# Shaping an antibody against a lysozyme inhibitor domain

The surface this antibody Fv covers is a patch of β-strands with exposed hydrophobic side chains, bordered by more polar loops. It belongs to a C-type lysozyme inhibitor domain-containing protein from Alphaproteobacteria.

Target sequence: MNHRQAAIFAVVLVAGTLAGRSQASAQSTFRNYRCADGTQFIVGFFQYDSRAHLQLDGKAVTLLKRLTVSGSRYSGGGVTLRITKAGLATLKHATRPATACELA

Starting antibody: VH: QVQLVQSGAEVKKPGSSVKVSCKASGYTFSISAISWVRQAPGQGLEYLGIIYPIFDVTNYNEKFKGRVTITADKSTSTAYMELSSLRSEDTAVYYCARSEVDSRGLLEPFDVWGQGTMVTVSS VL: DVVMTQSPLSLPVTLGQPASISCRSSQSLVDSDGNTFLYWFQQRPGQSPRRLIYEASKRDSGVPDRFSGSGSGTDFTLKISRVEAEDVGVYYCMQSIEKQPTFGQGTKLEIK

Computed backbone of the complex, before any changes:
Amino acid sequence: MNHRQAAIFAVVLVAGTLAGRSQASAQSTFRNYRCADGTQFIVGFFQYDSRAHLQLDGKAVTLLKRLTVSGSRYSGGGVTLRITKAGLATLKHATRPATACELA
Amino acid sequence: QVQLVQSGAEVKKPGSSVKVSCKASGYTFSISAISWVRQAPGQGLEYLGIIYPIFDVTNYNEKFKGRVTITADKSTSTAYMELSSLRSEDTAVYYCARSEVDSRGLLEPFDVWGQGTMVTVSS
Amino acid sequence: DVVMTQSPLSLPVTLGQPASISCRSSQSLVDSDGNTFLYWFQQRPGQSPRRLIYEASKRDSGVPDRFSGSGSGTDFTLKISRVEAEDVGVYYCMQSIEKQPTFGQGTKLEIK
């Protein structure tokens, strides 16, 4: 019992530290999206910043990351951006209907 | 031809401020980033900060504790760096450098540099 | 606060011979996607820095193929296969894995 539990604990700790859960962040990235309703926007993600920064209709908008069950969700200033793991997005802004968006 | 052209050399007294300009040409200024890096005489390179003009977002080296301010004017494709409360150890060549977004959407640092601006702080 | 350490700091080289510059980082420069954020710059006397190598091993446009970068994790090398007179200057490694990019101390290459 004790030897097996100690081994399992040690393996879990090593696996946790070696699982590539690097604290190193990705470089800053910019994504260009084209939406079904004709909207185009650029979104920026920065090192050590969980927010999404948009240039939408000539205006800079900062969106906070929100809890979600899959993919990612950002909202702020009357804008909601959802991004799937595959990189597809849904944009809801102002009074416009939600629109599907693809990487341009 | 991508180019960054900086303002001329400055001689300043301790306690004053300096503002260095960096005019960009040959690319879309607003969707790139401009960083500032300095080099004291006979010394290495030291990062000061970055601006992302499209988002009006800045980030600074903590060492400078609010003494540095980086701005951009998209209409003139010009970035500025202002360093306040100057000390003799701020004597250096100040460079601006572009970071370009690659085909993967990653921002790659410092692919083009300005010619540098000598700032001398002496009494 | 990633510390970048270069070796040697002074590198006299015979014209036409190879040169090798070492750079070590205080932590891994590999991100979760497997990209390495290590860069090499050349500064010729009286000139601005020029990026030579990005992402440890990728040569920038217009950089002669006698320059090559290698390494992974924390240990990196810049090699010049055949040094030419125009290669005189100071070479810097730099990391951009962290929010605050930091440079090595520089390696001064000169023809002996």

Numbering runs sequentially along each chain, not by an antibody scheme. All structures and binding changes here are computed predictions, not measurements.

Heavy-chain CDR-H2 lies across the strands, where its Phe55 contacts target Phe30, Ile42, Val43, Gly44, Phe46, His53 and Leu54. CDR-H3 pairs with the backbone of target Ser28 and Phe30, while the light chain meets target loop residues Gln27, Gln47 and Tyr48. Each mutant is built from and compared with the baseline, the best design so far.

## 1. Heavy-chain Tyr52Asn/Leu107Tyr

Swap in Tyr52Asn/Leu107Tyr and predicted binding ends up far weaker. In the baseline, Tyr52 rests against target Phe30 and Phe46, and Leu107 pairs with the backbone of target Ser28. The mutant cannot be placed reliably. Lost aromatic packing or crowding by the new tyrosine could be responsible.

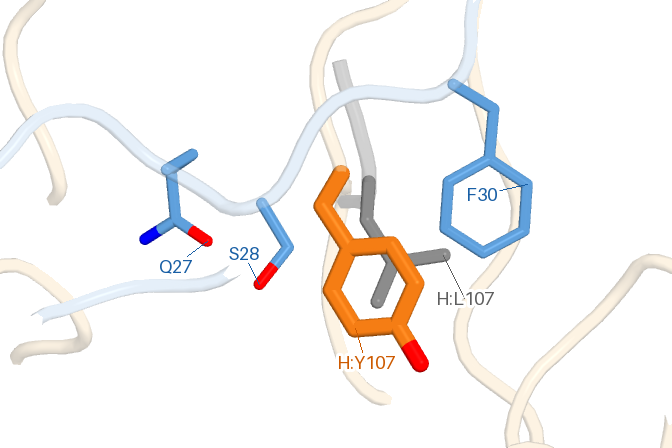
Heavy-chain Leu107Tyr laid onto the baseline pose, with the old side chain gray, the new one orange and target Gln27, Ser28 and Phe30 blue. In every panel, a dashed line is a polar contact in that particular model; the text goes by what most predictions agree on, which may be fewer bonds.

## 2. Light-chain Val30Ile

The predicted binding change for Val30Ile is negligible. Valine in CDR-L1 only grazes target Ser22 and Ala24, and isoleucine makes no lasting contact in a shifted pose. The position appears peripheral, and valine stays.

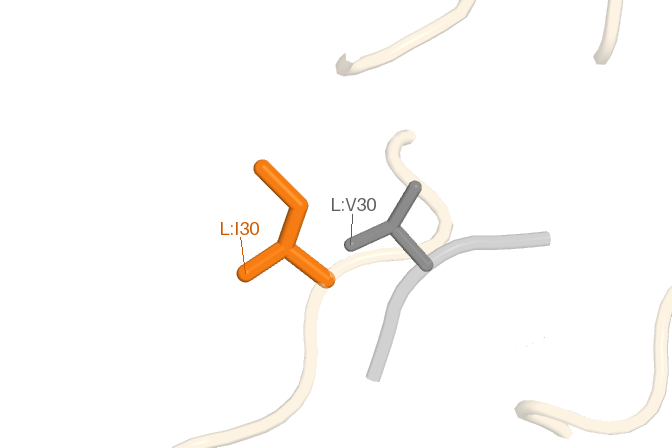
Light-chain Val30Ile, with no target residue near enough to show.

## 3. Heavy-chain Phe55Met/Val101Ile and light-chain Gln100Ser

From what the model says, Phe55Met/Val101Ile with Gln100Ser likely enhances binding greatly, and this mutant becomes the baseline. Met55 keeps most of phenylalanine's partners but loses target Ile42 and Val43. Ile101 meets target Phe30 as valine does, and neither residue at light-chain position 100 makes steady contact. The pose shifts, and the light-chain Lys99 backbone gains a hydrogen bond to target Gln47. The larger isoleucine may fit more snugly, but no single mutation can take the credit.

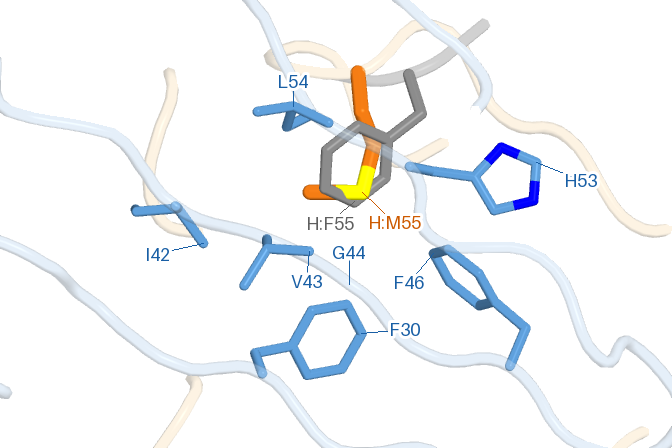
Heavy-chain Phe55Met among target Phe30, Ile42, Val43, Gly44, Phe46, His53 and Leu54.

## 4. Heavy-chain Ile31Tyr and light-chain Ile97Ser/Glu98Ser

Introduce Ile31Tyr with Ile97Ser/Glu98Ser and the antibody is predicted to bind far more weakly. Tyr31 loses isoleucine's packing against target Ile42. The Ser97 backbone holds target Gln47 but releases Gln27, and Ser98 trades glutamate's hydrogen bond to target Tyr48 for a backbone bond to Gln47. Other contacts also rearrange, so the loss may have several sources.

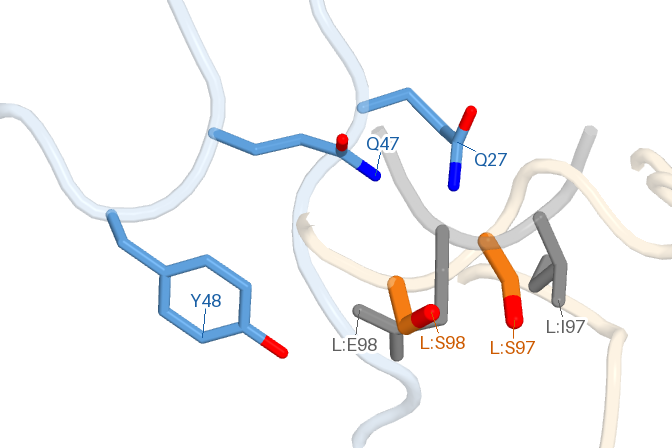
Light-chain Ile97Ser/Glu98Ser beside target Gln27, Gln47 and Tyr48.

## 5. Light-chain Phe37His/Ile97Thr/Lys99Gln

The computed effect of Phe37His/Ile97Thr/Lys99Gln is a large decrease in binding. The original residues together engage target Gln27, Gln47 and Tyr48, and the mutant has no dependable pose. Making two hydrophobic side chains polar may undermine support for those contacts.

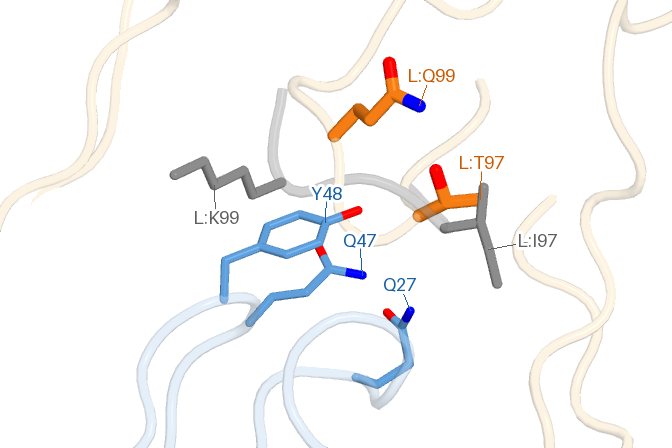
Light-chain Ile97Thr/Lys99Gln laid onto the baseline pose, near target Gln27, Gln47 and Tyr48.

## 6. Light-chain Phe37Tyr

According to the model, Phe37Tyr likely diminishes binding sharply. Both rings lie against target Gln27, but the light-chain Ile97 backbone loses its bond to that residue, and the heavy chain gains some contacts while losing others. The added hydroxyl seems to disturb the wider fit of this baseline.

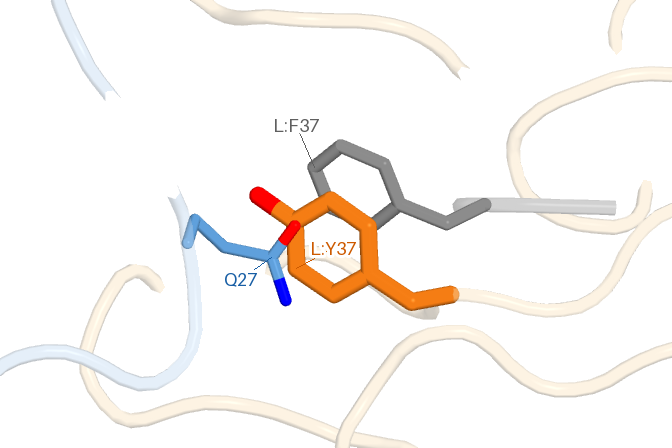
Light-chain Phe37Tyr against target Gln27.

## 7. Heavy-chain Asp102Ser/Glu108Gln

Swap in Asp102Ser/Glu108Gln and predicted binding ends up stronger, so both mutations are carried forward. Neither CDR-H3 position touches the target steadily before or after, leaving the gain unexplained by contacts. Removing two negative charges may alter the loop's preferred shape.

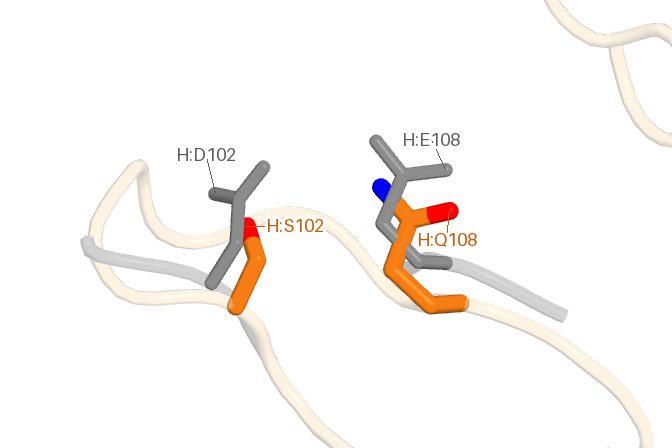
Heavy-chain Asp102Ser/Glu108Gln, with no target residue close enough to draw.

## 8. Heavy-chain Ile54Val and light-chain Asp31Thr/Phe37Tyr

For Ile54Val with Asp31Thr/Phe37Tyr, the predicted change in binding is essentially none, and the baseline stands. Val54 preserves the packing and backbone bond to target Gln55, while both light-chain positions still meet target Gln27. Tyr37, costly alone in mutant 6, is tolerated here. Its companions or the newer baseline may compensate, though the contacts do not show how.

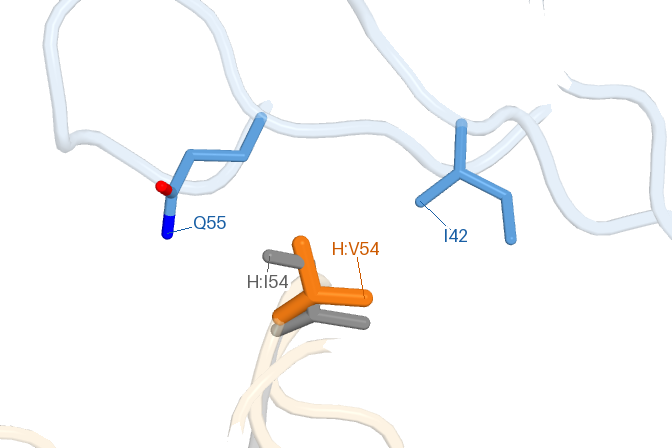
Heavy-chain Ile54Val beside target Ile42 and Gln55.

## 9. Heavy-chain Val57Trp

The model suggests that Val57Trp greatly weakens binding. Valine sits against target Phe46 and His53, whereas the tryptophan mutant finds no reliable placement. The bulky indole probably exceeds the available space.

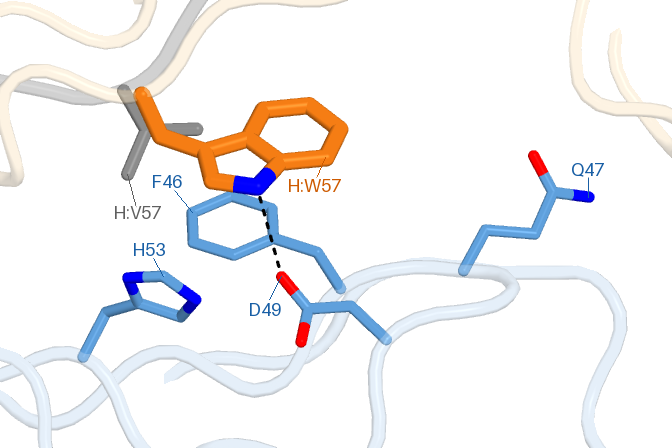
Heavy-chain Val57Trp near target Phe46, Gln47, Asp49 and His53.

## 10. Light-chain Glu98Phe

Put in Glu98Phe and the antibody becomes a weaker predicted binder. The hydrogen bond to target Tyr48 disappears, and Phe98 instead leans on target Ala24 and bonds through its backbone to Gln27. Light-chain Asp31, Phe37 and Ile97 lose their contacts with target Gln27. The new packing apparently fails to repay these losses.

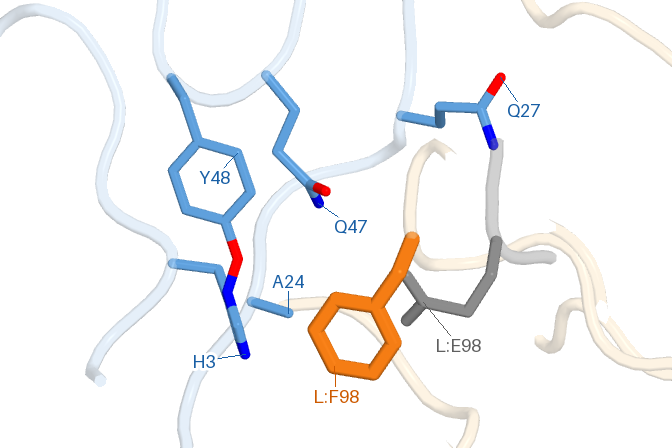
Light-chain Glu98Phe with target His3, Ala24, Gln27, Gln47 and Tyr48.

## 11. Heavy-chain Ile31Leu/Ile54Thr and light-chain Phe37Asn

The modelled result of Ile31Leu/Ile54Thr with Phe37Asn is a decrease in binding. Leu31 only brushes target Ile42, against which isoleucine packs. Thr54 and Asn37 retain the contacts with target Gln55 and Gln27, respectively, but these smaller, polar side chains may bury less surface.

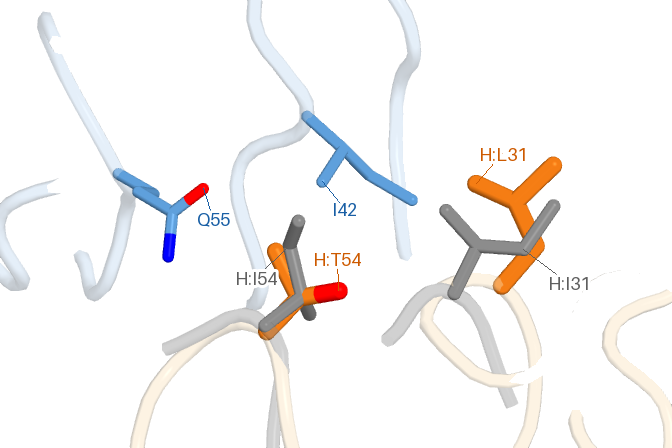
Heavy-chain Ile31Leu/Ile54Thr beside target Ile42 and Gln55.

## 12. Heavy-chain Val57Leu and light-chain Phe37His/Ile97Ser

From what the model says, Val57Leu with Phe37His/Ile97Ser likely diminishes binding greatly. In the baseline, Val57 meets target Phe46 and His53, while the light-chain pair covers target Gln27 and Gln47. No trustworthy pose emerges, perhaps because strand and loop contacts are disturbed together.

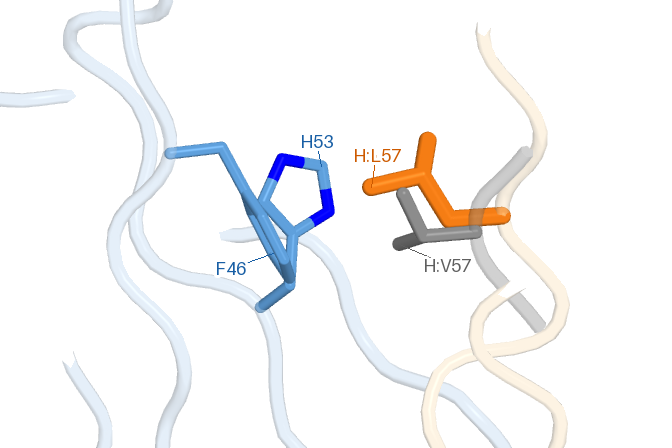
Heavy-chain Val57Leu near target Phe46 and His53.

## 13. Heavy-chain Met55Phe

Swap in Met55Phe and predicted binding ends up stronger, giving a new baseline. The pose shifts, and the restored ring regains target Ile42 and Val43 while keeping all of methionine's partners. A broad, rigid side chain probably covers the strands better around target Gly44, which has no side chain to fill the space. The gain in mutant 3 therefore likely comes from heavy-chain Val101Ile, light-chain Gln100Ser or both.

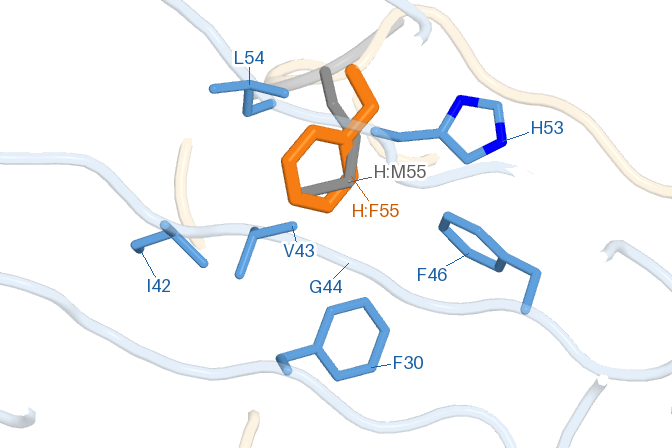
Heavy-chain Met55Phe among target Phe30, Ile42, Val43, Gly44, Phe46, His53 and Leu54.

## 14. Heavy-chain Phe55Trp

The predicted binding change for Phe55Trp is a decrease. Tryptophan reaches the same residues as phenylalanine and adds hydrogen bonds to the backbone of target Ile42 and His53, but the pose shifts. Accommodating the larger ring may cost more than those bonds return.

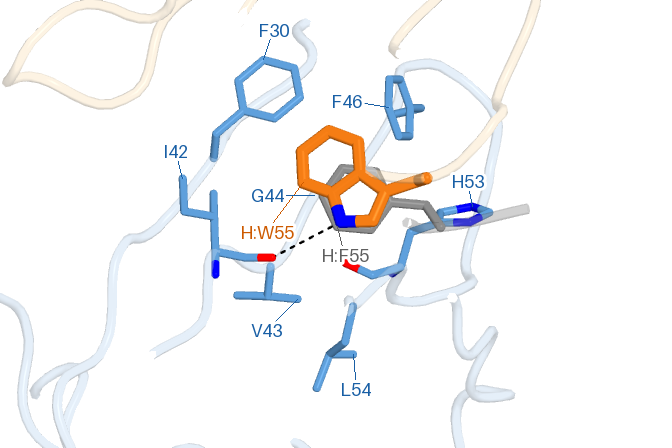
Heavy-chain Phe55Trp among target Phe30, Ile42, Val43, Gly44, Phe46, His53 and Leu54.

## 15. Light-chain Ser96Gln

According to the model, Ser96Gln likely leaves binding about the same, so serine stays. Its backbone bond to target Gln27 gives way to a glancing contact, while light-chain Ile97 settles against Gln27 in a shifted pose. The two changes may offset each other.

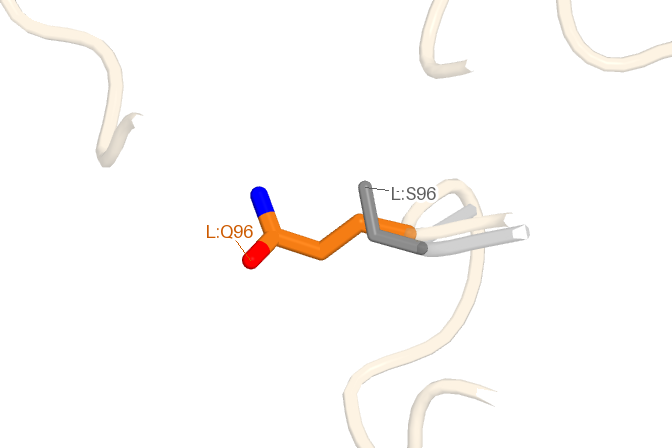
Light-chain Ser96Gln, with no target residue near enough to show.

## 16. Heavy-chain Gly105Val and light-chain Ile97Val/Glu98Gly

Introduce Gly105Val with Ile97Val/Glu98Gly and expected binding falls steeply. Val105 loses glycine's backbone pairing with target Phe30, perhaps because valine cannot adopt the same conformation. In the shifted pose, Val97 keeps the bond to target Gln47 and meets Ala24 but releases Gln27, and Gly98 loses the bond to target Tyr48. Any of these changes could contribute.

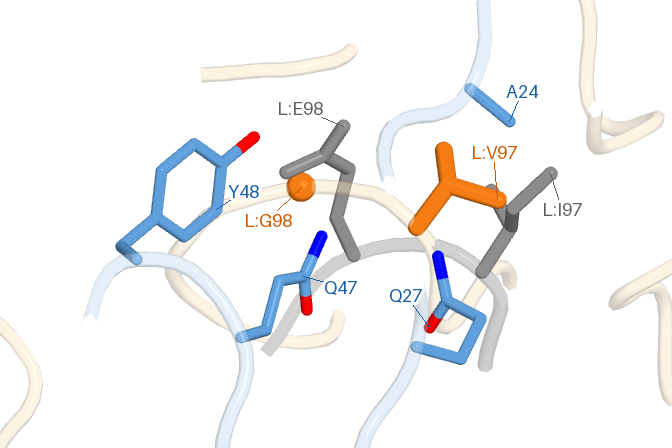
Light-chain Ile97Val/Glu98Gly with target Ala24, Gln27, Gln47 and Tyr48.

## 17. Light-chain Glu98Gln

The computed effect of Glu98Gln is a decrease in binding. Glutamate packs against target Tyr48 and hydrogen-bonds to it, whereas glutamine merely skims Gln47 and Tyr48. Because the side chains are similar in size, the carboxylate probably matters as the better acceptor for a tyrosine hydroxyl.

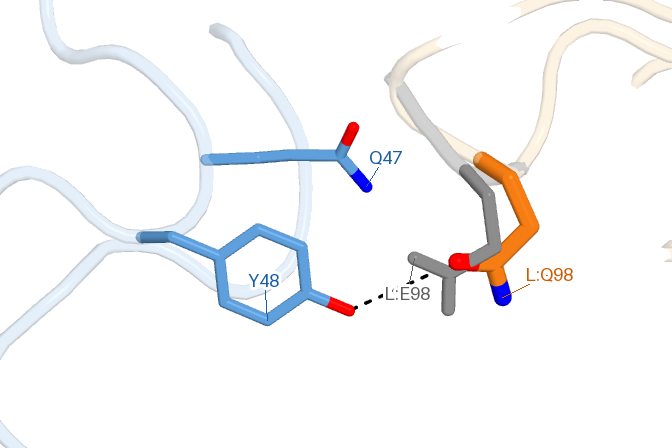
Light-chain Glu98Gln beside target Gln47 and Tyr48.

## What the target wants from a binder

The best design is mutant 13, predicted to bind far better than the starting antibody and modelled with a confident interface. It carries heavy-chain Val101Ile/Asp102Ser/Glu108Gln and light-chain Gln100Ser.

Final antibody: VH: QVQLVQSGAEVKKPGSSVKVSCKASGYTFSISAISWVRQAPGQGLEYLGIIYPIFDVTNYNEKFKGRVTITADKSTSTAYMELSSLRSEDTAVYYCARSEISSRGLLQPFDVWGQGTMVTVSS VL: DVVMTQSPLSLPVTLGQPASISCRSSQSLVDSDGNTFLYWFQQRPGQSPRRLIYEASKRDSGVPDRFSGSGSGTDFTLKISRVEAEDVGVYYCMQSIEKSPTFGQGTKLEIK

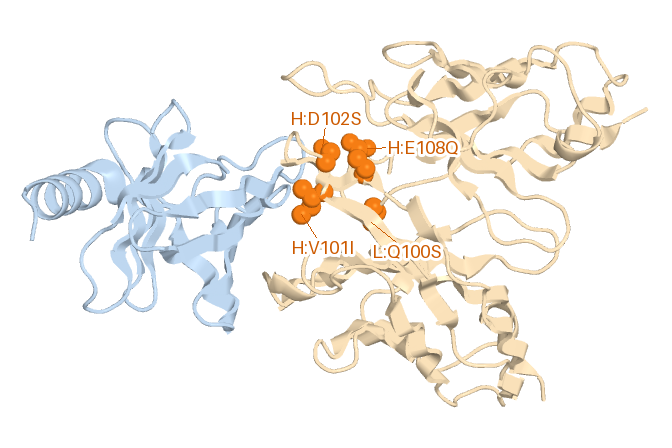
The final complex, with the target pale blue, the antibody pale orange and the side chains that differ from the start as orange spheres.

On the strands, the predictions favor hydrophobic side chains of matched size. Heavy-chain position 55 is central, and phenylalanine there outperforms methionine and tryptophan. Around it, the favored heavy chain keeps aromatic Tyr52, compact Val57, Ile54 against target Gln55, and Gly105 paired with the backbone of target Phe30. It also has Ile101 and neutral residues at 102 and 108, although these, like light-chain Ser100, are tested only in combination.

At the loops, the predictions favor light-chain Glu98, since every replacement tried loses the hydrogen bond to target Tyr48. They also favor light-chain Phe37 against target Gln27, and a CDR-L3 whose Ser96, Ile97 and Lys99 present their backbone to target Gln27 or Gln47. The changes to avoid are tryptophan at heavy-chain 55 or 57, loss of the carboxylate at light-chain 98 and, less certainly, polar replacements at light-chain 37 and 97.